The surface that this nanobody covered on its target, a halobacterial output domain-containing protein from Natronorubrum, had two parts: a loop near the N-terminus carrying both acidic and aliphatic side chains, and a patch of helix and loop further along the chain.

Target sequence: MSQLDSLEEGGTILLQSADEVEFDEQHERYRVSYDPSVDDTSLAVVTAIGVASRTDPTRLPPLYDAVDPTALDSIFSEAQNSCQVSFRYTDFDVTVSDIGVVTCTPVTAE

Starting nanobody: QVQLQESGGGLVQAGGSLRLSCAASGNISRFLAIGWYRQAPGKEREFVAAIYVGGWTRYADSVKGRFTISRDNAKNTVYLQMNSLKPEDTAVYYCASGNDKYWGQGTQVTVSS

This is the structural model for those sequences.
Amino acid sequence: MSQLDSLEEGGTILLQSADEVEFDEQHERYRVSYDPSVDDTSLAVVTAIGVASRTDPTRLPPLYDAVDPTALDSIFSEAQNSCQVSFRYTDFDVTVSDIGVVTCTPVTAE
Amino acid sequence: QVQLQESGGGLVQAGGSLRLSCAASGNISRFLAIGWYRQAPGKEREFVAAIYVGGWTRYADSVKGRFTISRDNAKNTVYLQMNSLKPEDTAVYYCASGNDKYWGQGTQVTVSS
Repeated sequence: MSQLDSLEEGGTILLQSADEVEFDEQHERYRVSYDPSVDDTSLAVVTAIGVASRTDPTRLPPLYDAVDPTALDSIFSEAQNSCQVSFRYTDFDVTVSDIGVVTCTPVTAE
Repeated sequence: QVQLQESGGGLVQAGGSLRLSCAASGNISRFLAIGWYRQAPGKEREFVAAIYVGGWTRYADSVKGRFTISRDNAKNTVYLQMNSLKPEDTAVYYCASGNDKYWGQGTQVTVSS
């Protein structure tokens, strides 16, 4: 039962390498640090957007509409350096760095 | 180092209510999530509920509709409101950080029939 809950929900167990969330008021961006050898990058992305948008990740539009989640996960599970991916998902510009940081910046022009 | 301290446990009759508190020594808004777990004698520790800094919550199926988790950032405290308690809710309840790294000492909840 608990394993099934962790597979179907964005609970604590699903993003095990992230502990803290940072909000940078100067740049209006949220940053989540994670370990891509432990957690899938796609899970880190939807979690970061959930925090930034105050929306349950299970209610977000499918990430697949913005980027291939399997390809995203593969790129960062094997990357050692010099890899950064940027894309738009929902109302945010998302940047994922090879050092295990997801950055979410609102797209709206104010 | 973050320290978590549970309180509010006790003995209650079936159908009753209790509110557990989890006080943190540091700023709880920096954590992705804070959660509650419980362990009954002879059983494995199980997930109960979690609240994420983004405001959404998660509940185990066994407590959904009866328990409500909430957070007060000004007091650095997370609450678990437990209603319609059943004898099977009897356990030691633990508060934990989102990555399960920091745990409180636990508070006993006993529900009598």

All structures and binding effects described here were computed, so however plausible they seem, none is a measurement. Numbering runs sequentially along each chain and follows no antibody scheme. Each design was compared with the parent sequence, meaning the best one up to that point. Edited residues belong to the nanobody, and their partners to the target.

The first design was W56K/S97H. Trp56 in CDR2 lay across the target's Gly50, Val51, Thr55, Asp56 and Pro57, while Ser97 in CDR3 had no lasting partner. Predicted affinity was much lower, and the complex could not be modelled reliably. A thin, charged lysine probably could not replace the broad indole ring, though the histidine may have contributed.

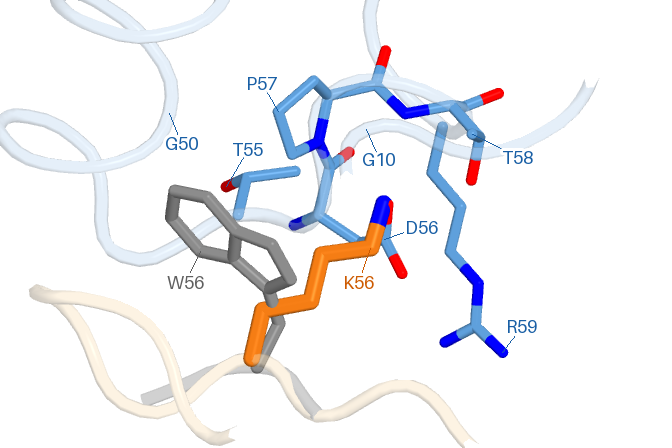
W56K on the parent's pose near Gly50, Asp56 and Pro57, with the old side chain gray, the new one orange and target residues blue. Here and below, any dashes link polar atoms that lie close in one sampled model; the discussion ignores those that don't recur across predictions.

N99G removed a CDR3 side chain that rested against the target's Asp19. This gave far lower predicted affinity and no dependable binding mode. Glycine offers no side-chain contact and may also have loosened the loop.

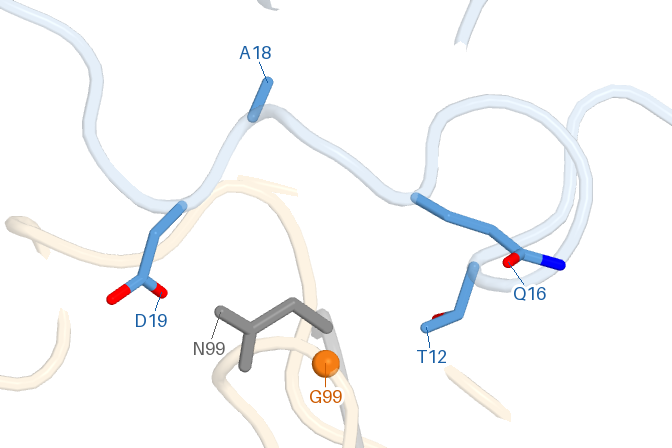
N99G on the parent's pose, beside Gln16, Ala18 and Asp19.

N99S put a small polar residue at the same Asp19 contact. Predicted affinity again fell steeply, leaving the nanobody's placement uncertain. Polarity alone seemed insufficient, perhaps because serine lacks the reach of asparagine's amide.

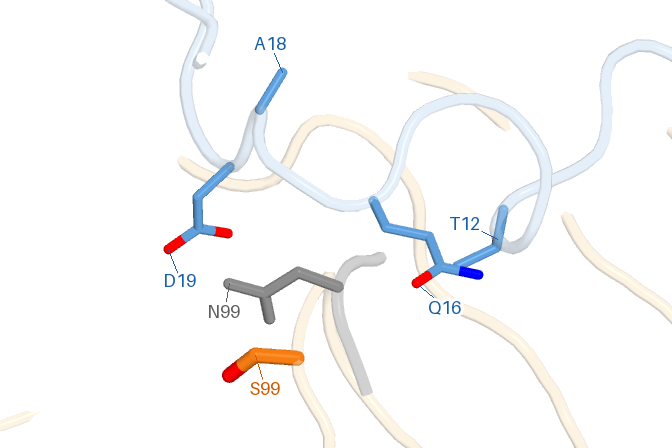
N99S on the parent's pose, with Gln16, Ala18 and Asp19.

In R30S/Y52M, both old residues made polar contacts. Arg30 in CDR1 formed a salt bridge with Glu20 and a backbone hydrogen bond with Val21, and Tyr52 in CDR2 hydrogen-bonded to the Thr12 backbone. The design was much lower in predicted affinity, with no trustworthy pose. Losing either the charge pair or the aromatic side chain could have been responsible.

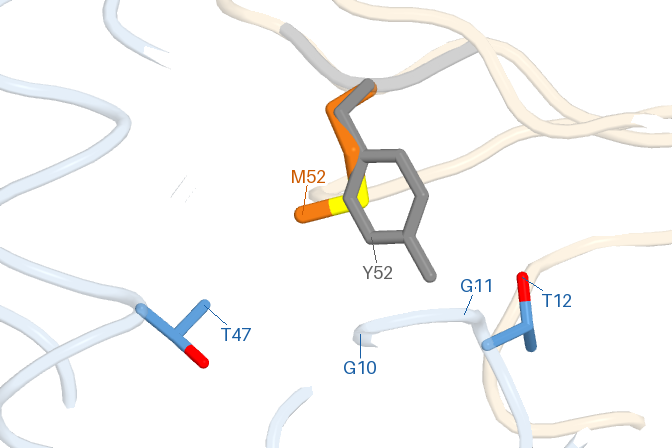
Y52M on the parent's pose, near Gly11, Thr12 and Thr47.

L32W/R58H also altered both loops. Leu32 in CDR1 nestled against Leu15, Val21 and Thr47, its backbone hydrogen-bonded to that of Asp19, while Arg58 in CDR2 paired with Asp56. Predicted affinity dropped sharply, and no clear complex emerged. Tryptophan may have crowded the leucine's site, and the shorter, mostly neutral histidine is a poor salt-bridge partner.

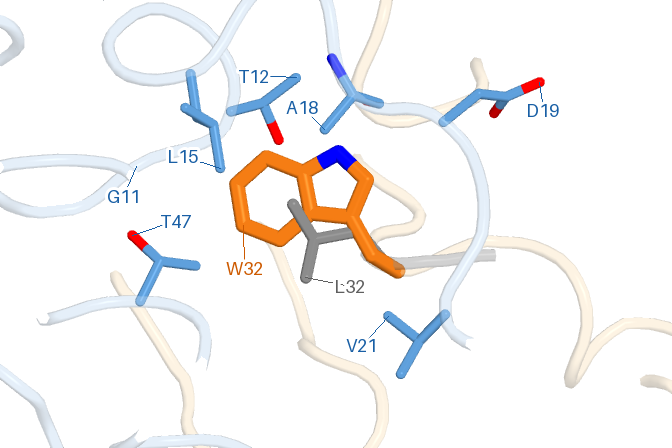
L32W on the parent's pose, among Leu15, Asp19, Val21 and Thr47.

L32F/T57P placed a smaller ring at Leu32's site and replaced Thr57, a CDR2 residue that only grazed Asp56. The result was a far lower predicted affinity without a settled pose. Phenylalanine may have fitted badly, or proline may have distorted the backbone between the nanobody's Trp56 and Arg58.

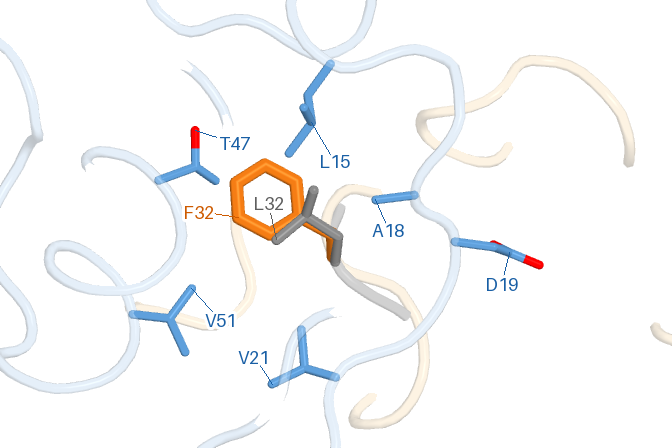
L32F on the parent's pose, facing Leu15, Val21 and Thr47.

L32Q/R58L made the largely nonpolar contact at position 32 polar and took the charge from Asp56's partner. Here too predicted affinity was much lower and the binding mode unresolved. Each edit plausibly mismatched its surroundings, but their effects could not be separated.

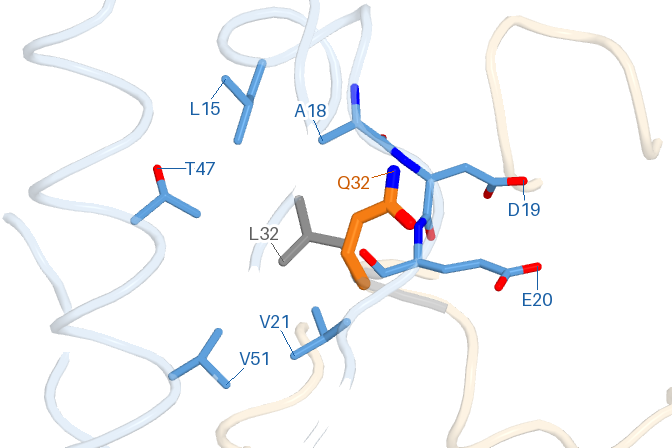
L32Q on the parent's pose, near Leu15, Val21 and Thr47.

Y59K replaced a CDR2 tyrosine that made no consistent contact with the target. Predicted affinity was far lower, and no reliable pose was found. The contacts did not explain this, although the tyrosine may have supported the nanobody's own structure.

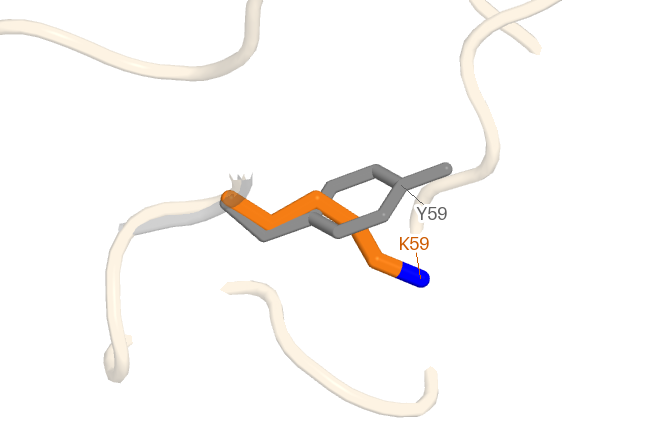
Y59K on the parent's pose, with no target residue close enough to draw.

D100R reversed the charge of Asp100, a CDR3 residue without a regular target partner. Predicted affinity was higher. Arg100 hydrogen-bonded to Gln16, and trading a negative charge for a positive one probably suited a loop that also carried Asp19 and Glu20. This design became the parent sequence.

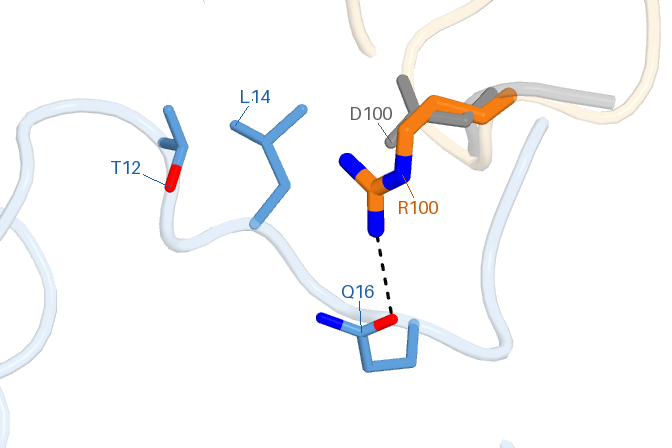
D100R with the target's Thr12, Leu14 and Gln16.

S29A/W56Y changed Ser29 in CDR1, which brushed Val21, and Trp56, which still covered the patch from Gly50 to Pro57. A large fall in predicted affinity followed, with no convincing placement. Tyrosine's smaller ring may have covered too little of that patch, though the alanine could also have mattered.

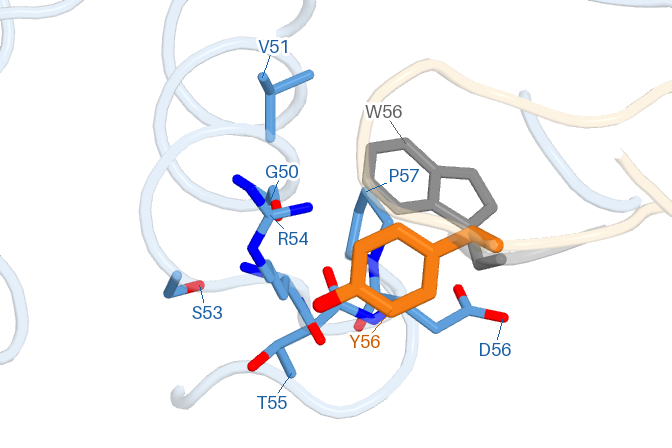
W56Y on the parent's pose, over Gly50, Val51, Thr55, Asp56 and Pro57.

Y52I/W56Y combined the same Trp56 edit with one at Tyr52, which in the current parent leaned on Leu14. Predicted affinity was much lower, and the complex was again poorly defined. Every design lacking Trp56 had behaved this way, suggesting a need for the indole, but each carried a second edit, here the loss of another ring.

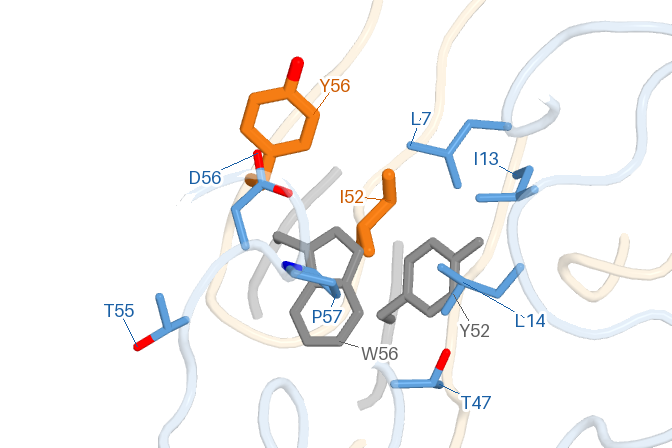
Y52I/W56Y with Leu14, Thr47, Thr55, Asp56 and Pro57.

Y102D replaced Tyr102, a CDR3 residue in marginal contact with Asp19. Predicted affinity was lower. The new aspartate sat close to Asp19, where the two negative charges probably repelled each other.

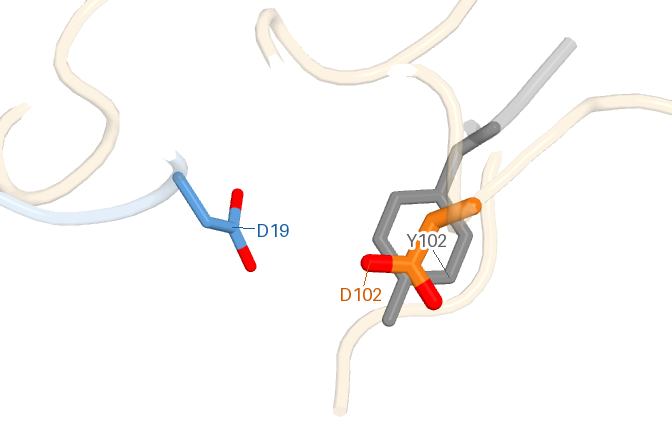
Y102D beside the target's Asp19.

Y52F/S97R removed the hydroxyl from the ring touching Leu14 and lengthened Ser97, which by now lightly touched Asp19. The pair gave higher predicted affinity. Phe52 kept the Leu14 contact, and Arg97 formed salt bridges with both Asp19 and Glu20. Elsewhere in the nanobody, framework Phe47 met Leu14, Asn99 gained a backbone hydrogen bond with Ala18, Phe31 shifted from Asp19 to Glu20, and Leu32 lost touch with Leu15. Charge pairing was an attractive explanation, but neither edit was tried alone. Both joined D100R in the new parent sequence.

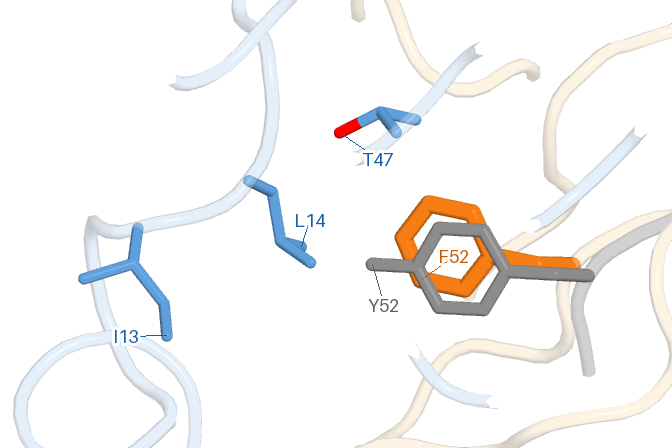
Y52F with the target's Ile13, Leu14 and Thr47.

L32T/V53L shortened Leu32, still against Val21 and Thr47 and bonded to the Asp19 backbone, and enlarged Val53, a CDR2 residue resting on Val51. Predicted affinity came out far lower, with no well-defined pose. Both sites may have depended on a close nonpolar fit. No replacement for Leu32, whether larger, smaller or more polar, had fared well, though none was made alone.

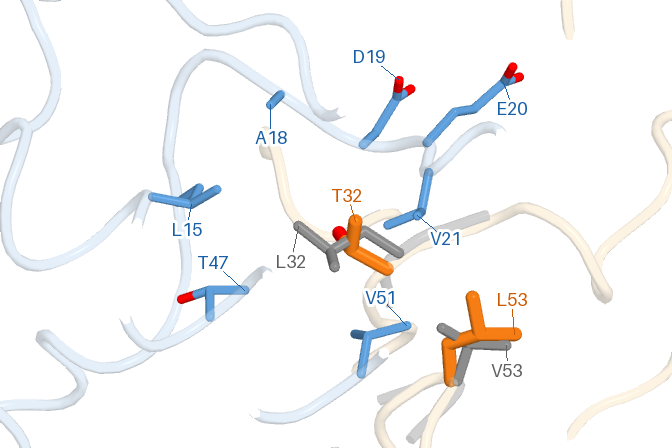
L32T/V53L near Val21, Thr47 and Val51.

N99D swapped an amide for a carboxylate at Asn99, which now contacted Ser17 and Asp19 and bonded to the Ala18 backbone. The predicted affinity was much lower. Asp99 lay against the like-charged Asp19 and no longer made the other two contacts. Arg97 pressed closer on Asp19, while Phe47 left Leu14. Together with the glycine and serine results, this suggested that the position needed both asparagine's size and its neutrality.

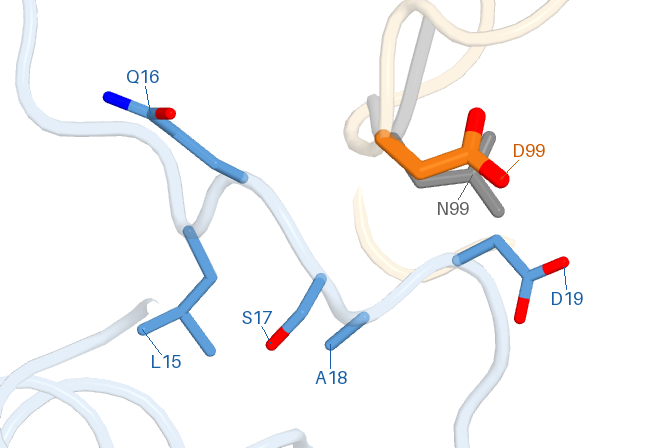
N99D beside Ser17, Ala18 and Asp19.

G54W added a large ring at Gly54 in CDR2, which just skimmed Val51 and Arg54. Predicted affinity was essentially unchanged. Trp54 lay against both residues and hydrogen-bonded to the Val51 backbone, while Trp56 gained contact with Arg54 and Arg97 packed against Asp19. The added contacts may have been offset by the cost of replacing a flexible glycine, and the edit was not kept.

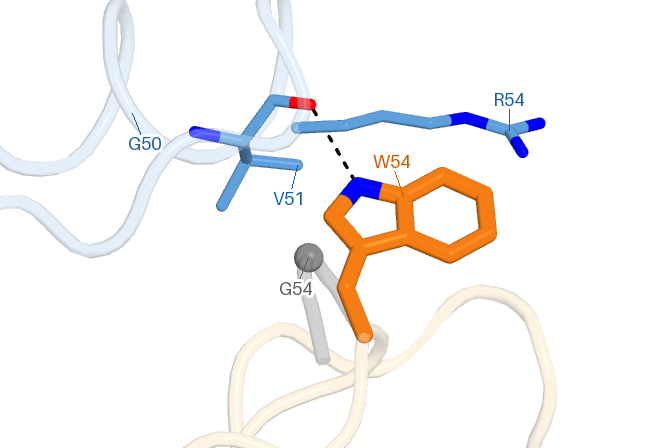
G54W with the target's Gly50, Val51 and Arg54.

The best design overall was Y52F/S97R/D100R. Its predicted affinity was much higher than that of the starting nanobody, and its interface was modelled with moderate confidence.

Final nanobody: QVQLQESGGGLVQAGGSLRLSCAASGNISRFLAIGWYRQAPGKEREFVAAIFVGGWTRYADSVKGRFTISRDNAKNTVYLQMNSLKPEDTAVYYCARGNRKYWGQGTQVTVSS

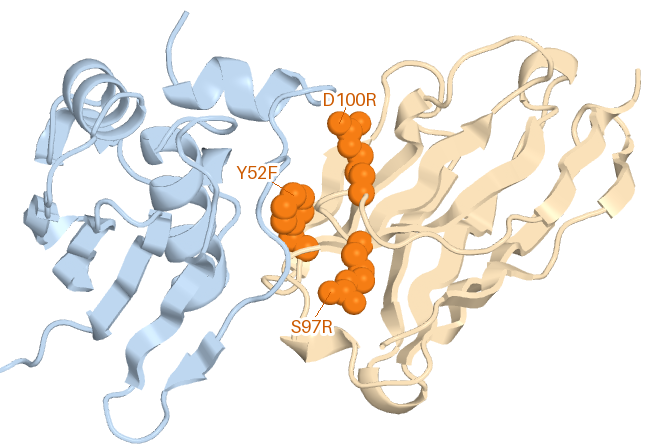
The final complex, with the target pale blue, the nanobody pale orange and side chains that differ from the start as orange spheres.

Against this target, the predictions favored positive charge facing the acidic residues: Arg30 at Glu20, Arg97 at Asp19 and Glu20, and Arg58 at Asp56. Arginine was also preferred to aspartate at position 100, although its Gln16 hydrogen bond was not among the final contacts. Position 99 was best served by a neutral asparagine lying along Ser17 to Asp19.

The nonpolar contacts appeared to depend on shape. The modelled interface used the broad ring of Trp56 over Gly50 to Pro57, Leu32 against Val21 and Thr47, Val53 against Val51, Phe47 and Phe52 on Leu14, and Phe31 against Glu20. Evidence for individual residues was often indirect, since many edits came in pairs. The predictions argued against acidic side chains near Asp19, smaller residues at position 99, replacing Trp56 or Leu32, and lysine at position 59, and they showed no gain from extra bulk at position 54.